Researcher: A methionine on one strand of the target, a DUF4333 domain-containing protein from Mycobacteriaceae, is ringed by side chains from our 94-residue minibinder.

The target is: MRATTGLARLGAGLTAAGFAAAALSGCSLDVDTGGLAVSKTDLEKDITQRLQKAGQKPQTLTCAENLSGEVGKNTRCEVLLNGADSFDLVVTATKIDGEKISYNMVPAASKEQLDKLVAKTVSQSAGAAVDSADCDGGLDGRPGAEAHCDVTAAGETTRHTVTVTKVEGLMMYFHVQPAA

The starting design is: METPIPPLAGNASPEARRRLRRIARRAFRRLGLPERNFEEGFAFARRMYASFVVMNPELETEDEKVDEFERYMATPSAQDFLALFIANVERARQ

Backbone model:
Amino acid sequence: MRATTGLARLGAGLTAAGFAAAALSGCSLDVDTGGLAVSKTDLEKDITQRLQKAGQKPQTLTCAENLSGEVGKNTRCEVLLNGADSFDLVVTATKIDGEKISYNMVPAASKEQLDKLVAKTVSQSAGAAVDSADCDGGLDGRPGAEAHCDVTAAGETTRHTVTVTKVEGLMMYFHVQPAA
Amino acid sequence: METPIPPLAGNASPEARRRLRRIARRAFRRLGLPERNFEEGFAFARRMYASFVVMNPELETEDEKVDEFERYMATPSAQDFLALFIANVERARQ
């Protein structure tokens, strides 16, 4: 498992359905319209199917835009699993082979998702209720990525730094630490 | 306290779940992880399995998925990830 590099052995195919036995991690989709992009609709369908094959039942999956057929270009997709449980995927084109676009996926948290996660994490660490967290942005699944959050409890606000420590497949760890 | 995301469901058939439990048990023994954390580690291993299946769409049958996941769980990367989770569980008890 060749996970965080998105190496699911998707080969030269531009289709996300990882049929090809030589496929690298991530997905490949064929470009149906002759343009060098994967439509957001095709991308949403493919990622949804992959989640369903893994026993997940996403309520919605919405990508912000098409995935351009240029290495390093990306789009962001929001996955809503069950009511309040959601996460983002950053989907990046990794290889262009003729009309085929290969891509990988890494996990991410939006600001709204991170606010909730940080509040929960700090509450558990402190053994006390936390009123809210207000982060300066989201958090992408890249080791060393940071966000800064103001956590309010019992009328006091303290600053915390959130750092991604490890990414494996679609999972990531982050560490929440009070700012000095 | 470190928290892994996303909250993937660890769904599998009863048969696959039994195999995943054995895989997790083997990983615990190989890594010398404390038995008191086994149920948490098994739950996490099922989430790792869900993530693995999403990342390997070419695997079609449940048997193939579990077979390849077993090989993955023997790799240093997977073992380090499980050990990190268990270390965080231990740290949270302090």

How do they fit together?

Modeller: Every structure and binding outcome here is computed rather than measured. That methionine is target Met171. The binder's N-terminal strand pairs with target Met172 and Phe174, while its helices cover target Glu168, Leu170, Met171 and Tyr173.

Researcher: What does M1I do, at the tip of the binder's strand?

Modeller: It is predicted to strengthen binding and enters the working design. Binder Met1 rests against target Thr121, whereas isoleucine only grazes target Thr121 and Ser125, so the contacts don't explain the gain.

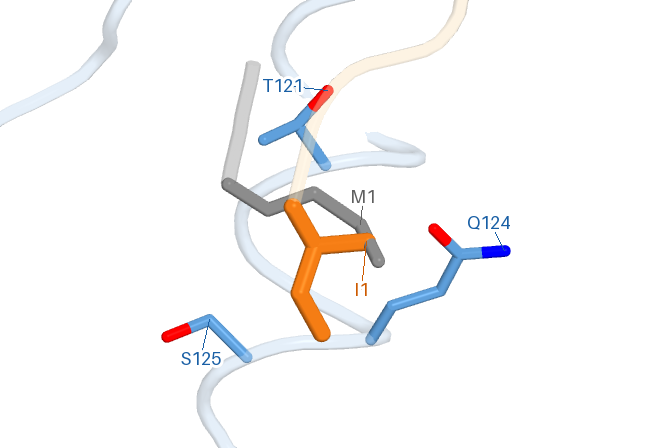
M1I, with the old side chain gray, the new one orange, and target Thr121, Gln124 and Ser125 blue. Dashes in these pictures mark polar contacts in a single prediction; some don't hold up in repeat predictions, and the text doesn't count them.

Researcher: And N88A, in the binder's fourth helix?

Modeller: Predicted binding is much weaker. Alanine cannot make the asparagine's hydrogen bond to target Tyr173. The binder also shifts, and its Pro6 and Pro7 lose contact with target Met171 and Asp85, respectively.

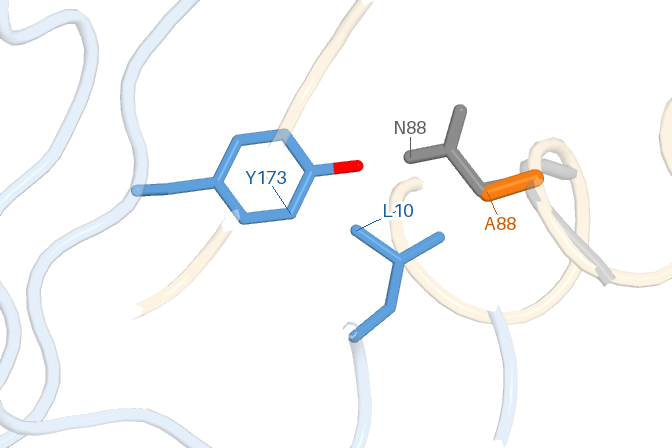
N88A with target Leu10 and Tyr173, the old binder overlaid on the new pose.

Researcher: What about F81R, in the same helix?

Modeller: The modelled interface deteriorates sharply. Binder Phe81 lies against target Lys166, Glu168, Met171 and Tyr173. Arginine keeps only the lysine and tyrosine contacts, and brings its positive charge near that lysine. Repulsion and lost aromatic packing probably both contribute.

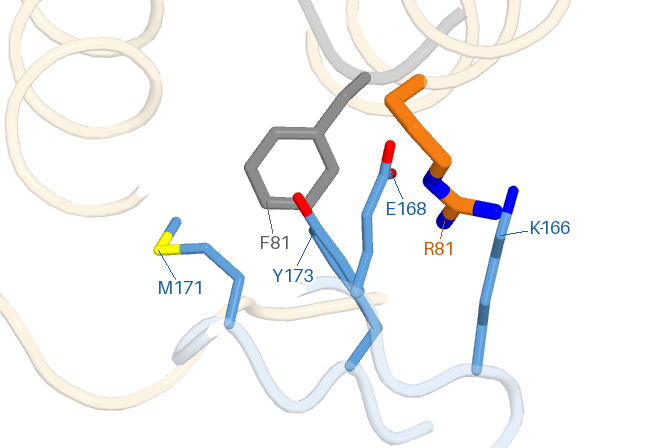
F81R with target Lys166, Glu168, Met171 and Tyr173.

Researcher: How does M55D fare, in the binder's second helix?

Modeller: This variant is a far poorer predicted binder. Binder Met55 covers the target loop at Gly169 and Leu170. With aspartate, the binder cannot be placed reliably, so the cost of burying a charge there is only a plausible explanation.

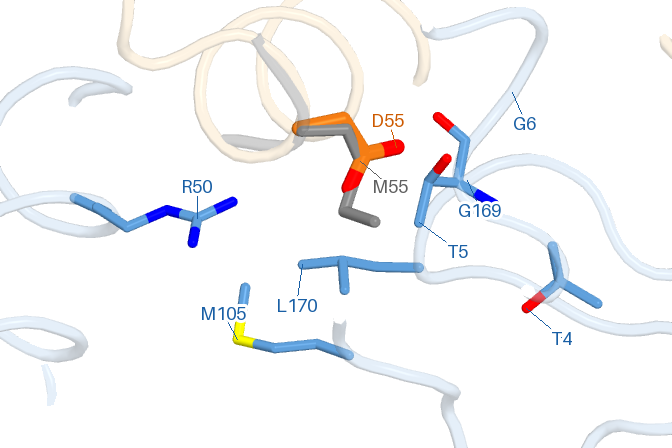
M55D overlaid on the earlier pose, with target residues including Gly169 and Leu170.

Researcher: And M55S?

Modeller: It is computed to be strongly unfavorable. Serine scarcely reaches target Gly169 and Leu170, and binder Pro6 loses target Phe87 and Met171. Since serine is neutral, the position seems to need nonpolar bulk, beyond simply avoiding charge.

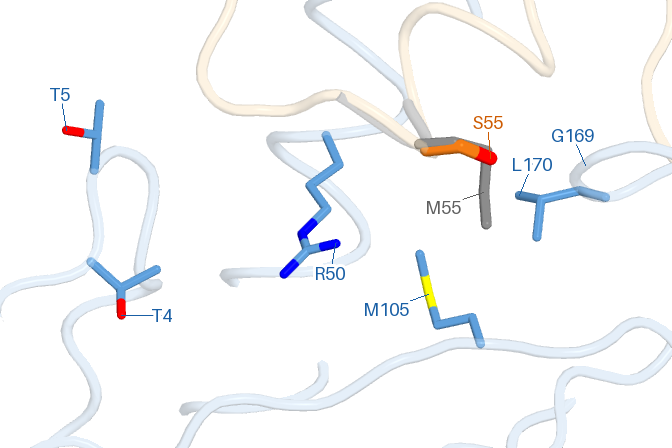
M55S with target residues including Met105, Gly169 and Leu170.

Researcher: What does M55I give?

Modeller: Predicted binding is weaker, though the loss is smaller. Isoleucine keeps contact with target Leu170 but loses Gly169. Methionine's longer, unbranched chain may follow this loop better, and it stays in the working design.

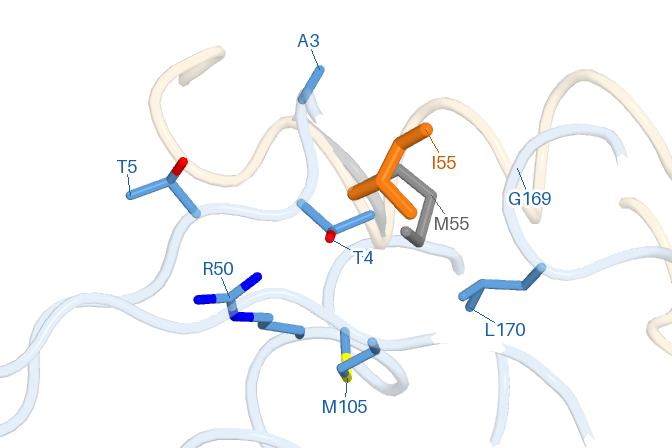
M55I with target residues including Arg50, Gly169 and Leu170.

Researcher: Back in the fourth helix, what about N88S?

Modeller: Predicted binding is essentially unchanged, and asparagine stays. Serine, like alanine, gives up the hydrogen bond to target Tyr173 and only brushes it. Losing that bond therefore cannot by itself explain the alanine result.

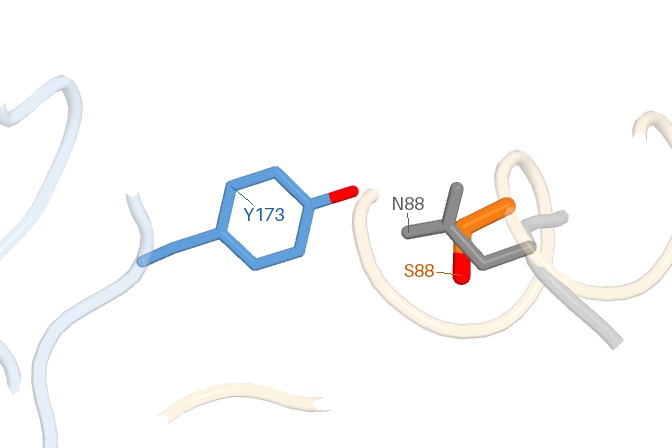
N88S beside target Tyr173.

Researcher: What happens with I5F, in the binder's strand?

Modeller: The modelled interface improves greatly, and the edit joins M1I in the working design. Isoleucine contacts target Leu117 and Met172. Phenylalanine keeps both, along with the backbone hydrogen bond to Met172, and also reaches target Phe87, Ala109 and Phe174. The ring probably fills a hydrophobic pocket that isoleucine leaves partly empty. Elsewhere, binder Glu2 gains a hydrogen bond to target Thr165, and binder Phe81 gains contact with target Met172.

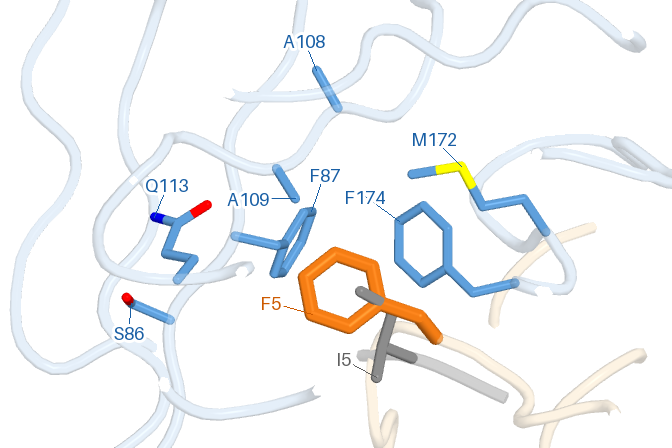
I5F with target residues including Phe87, Ala109, Met172 and Phe174.

Researcher: And L8D, in the loop after that strand?

Modeller: It is predicted to weaken binding severely. Binder Leu8 nestles against target Gln56, Phe87 and Met171, while aspartate finds no lasting partner. The binder moves and the strand pairing slips, so its Thr3 bonds to target Met172. That suggests the leucine helps hold the strand in register.

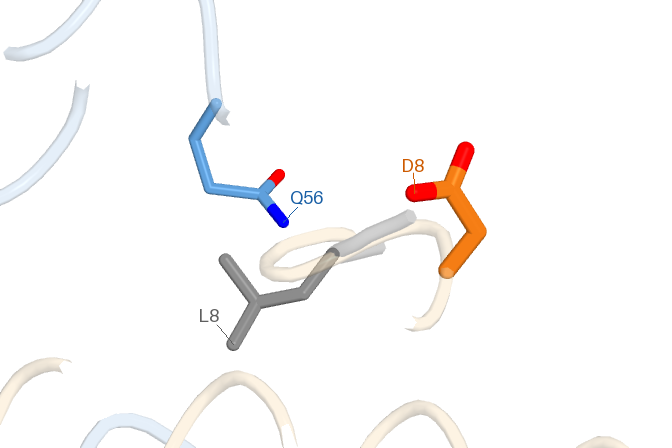
L8D with target Gln56, the old binder overlaid on the new pose.

Researcher: How about A74R, in the binder's third helix?

Modeller: It is computed to be neutral and isn't kept. Neither side chain makes lasting contact with the target, which probably explains the tolerance.

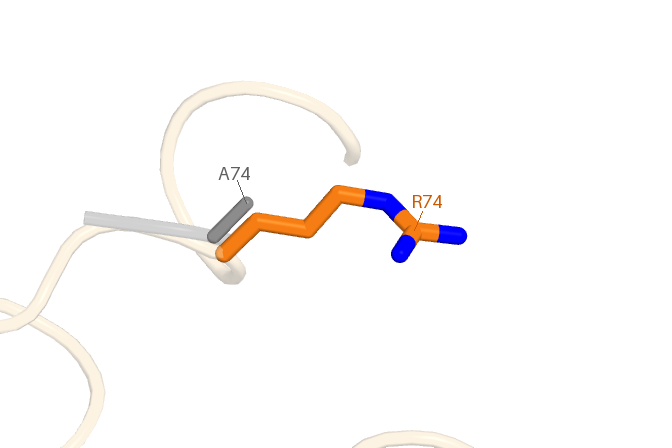
A74R, with no target residue near enough to draw.

Researcher: What does L8R do?

Modeller: The variant is a much poorer predicted binder. Arginine makes a backbone hydrogen bond to target Gln56 but loses leucine's packing, and binder Phe5 parts from target Leu117. With either charge disfavored, nonpolar contact appears to be what matters here.

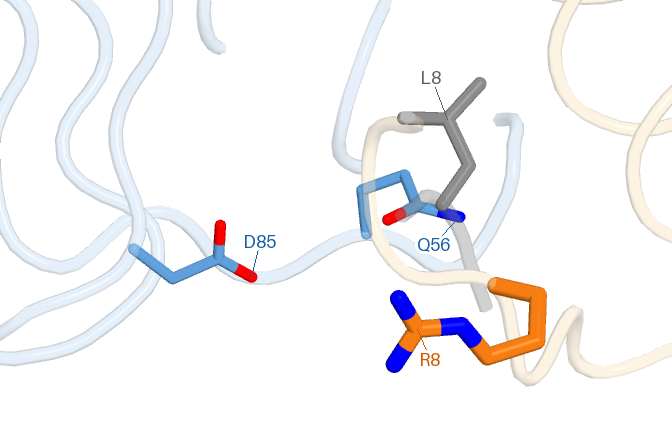
L8R with target Gln56 and Asp85, the old binder overlaid on the new pose.

Researcher: And S77G, in the fourth helix?

Modeller: Predicted binding holds steady, and serine is retained. Glycine removes binder Ser77's hydrogen bond to target Glu168. That bond may be worth little because water can satisfy the same groups.

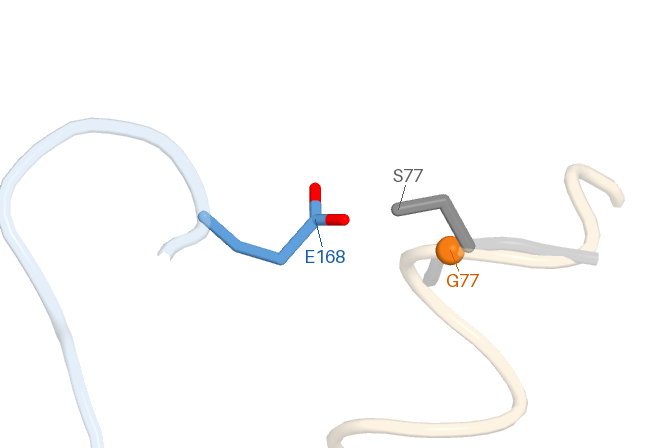
S77G beside target Glu168.

Researcher: What about R47D, in the second helix?

Modeller: The modelled interface deteriorates markedly. Both side chains touch target Met171, so the local contacts don't explain it. Farther away, binder Leu8 loses target Gln56, and binder Asn11 loses its hydrogen bond to the backbone of target Gly55. The shorter, oppositely charged residue may unsettle that binder loop.

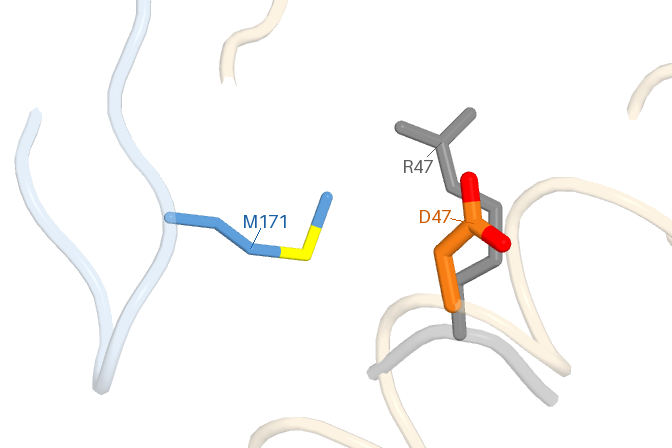
R47D beside target Met171.

Researcher: How does A78N fare, in the fourth helix?

Modeller: Predicted binding is about the same, so alanine stays. Asparagine makes fuller contact with target Glu168, but binder Tyr72 loses its hydrogen bond to that glutamate, perhaps an even trade.

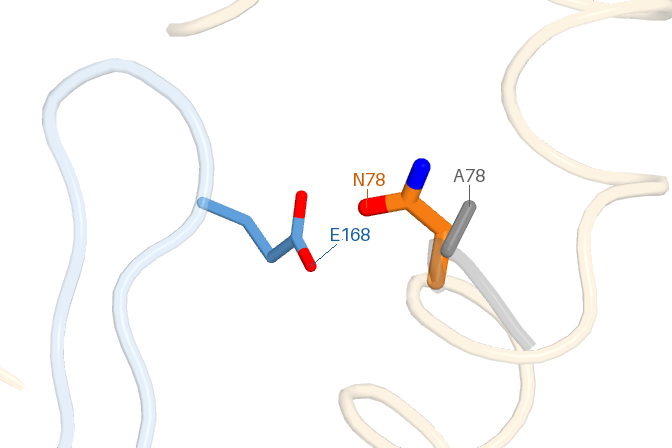
A78N beside target Glu168.

Researcher: And S77Y?

Modeller: It is computed to make little difference and isn't adopted. Tyrosine only skims target Glu168, without serine's hydrogen bond. As with glycine, the bond looks dispensable.

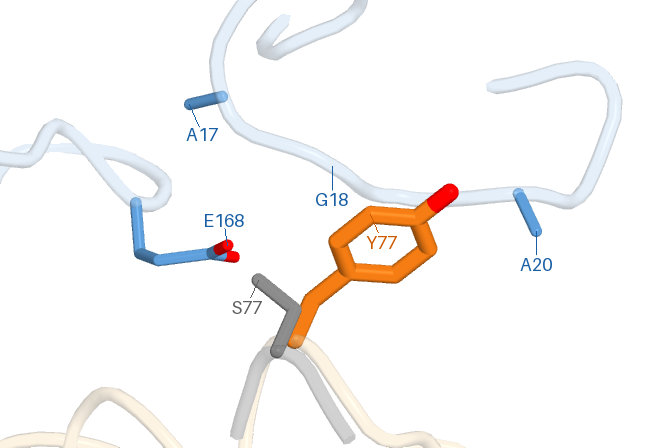
S77Y with target Ala17, Gly18, Ala20 and Glu168.

Researcher: What happens with S51L, in the second helix?

Modeller: Predicted binding is far weaker. Binder Ser51 sits against target Met171 and hydrogen-bonds to the backbone of target Leu170. Leucine touches both but loses the bond, and binder Met55 loses target Gly169. A small polar side chain probably lets this helix sit close to the target loop.

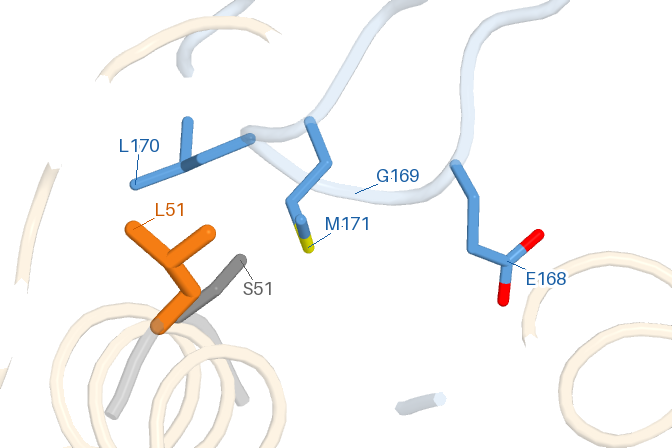
S51L with target Glu168, Gly169, Leu170 and Met171.

Researcher: What does F5M do?

Modeller: It is predicted to weaken binding. Methionine keeps the backbone bond and most of the pocket contacts, but loses target Leu117. Isoleucine reaches that leucine and still trails phenylalanine, so the ring's advantage seems to lie in spanning the whole pocket.

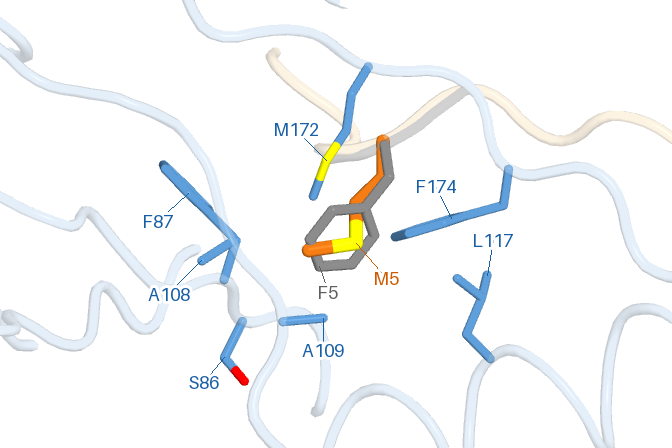
F5M with target residues including Phe87, Leu117, Met172 and Phe174.

Researcher: And I1S?

Modeller: Predicted binding hardly changes, and isoleucine stays. In the working design, binder Ile1 now lies against target Thr121 and Ser125 and pairs with the backbone of target Val176. Serine makes only glancing contacts with target Phe174, His175 and Val176. The contacts don't explain why this costs so little.

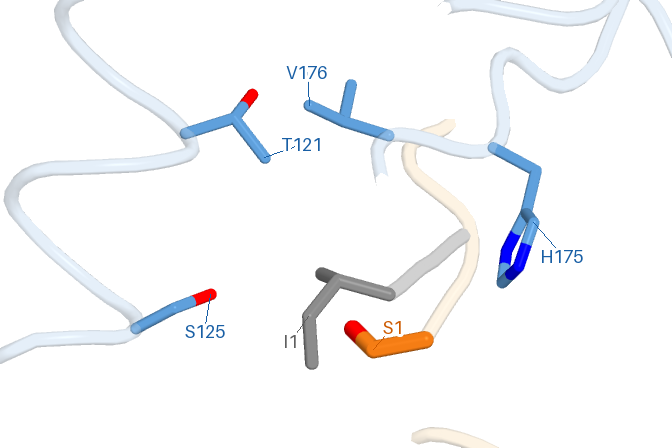
I1S with target Thr121, Ser125, His175 and Val176.

Researcher: Which design comes out best overall?

Modeller: M1I/I5F, a far better predicted binder than the start, with a confidently modelled interface.

Its sequence is: IETPFPPLAGNASPEARRRLRRIARRAFRRLGLPERNFEEGFAFARRMYASFVVMNPELETEDEKVDEFERYMATPSAQDFLALFIANVERARQ

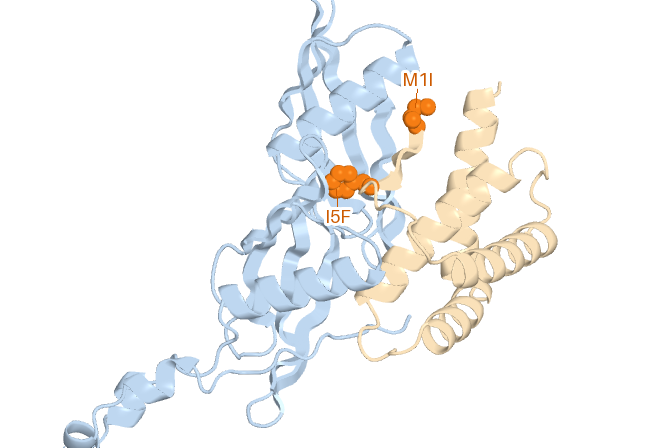
The final complex, with the target pale blue, the binder pale orange and the M1I/I5F side chains as orange spheres.

Researcher: So what does this target want from a binder?

Modeller: The predictions favor a strand paired with target Met172 and Phe174, carrying an aromatic ring at binder position 5 to span the adjoining pocket. Around target Leu170, Met171 and Tyr173, they favor the binder's nonpolar Leu8, long, flexible Met55 and aromatic Phe81, plus its small, hydrogen-bonding Ser51. Binder positions 74, 77 and 78 tolerate the edits tried, and position 1 accepts serine with Phe5 present.

On the binder, the predictions argue against charge at 8, short or branched replacements at 55, arginine at 81, aspartate at 47, leucine's bulk at 51 and alanine at 88.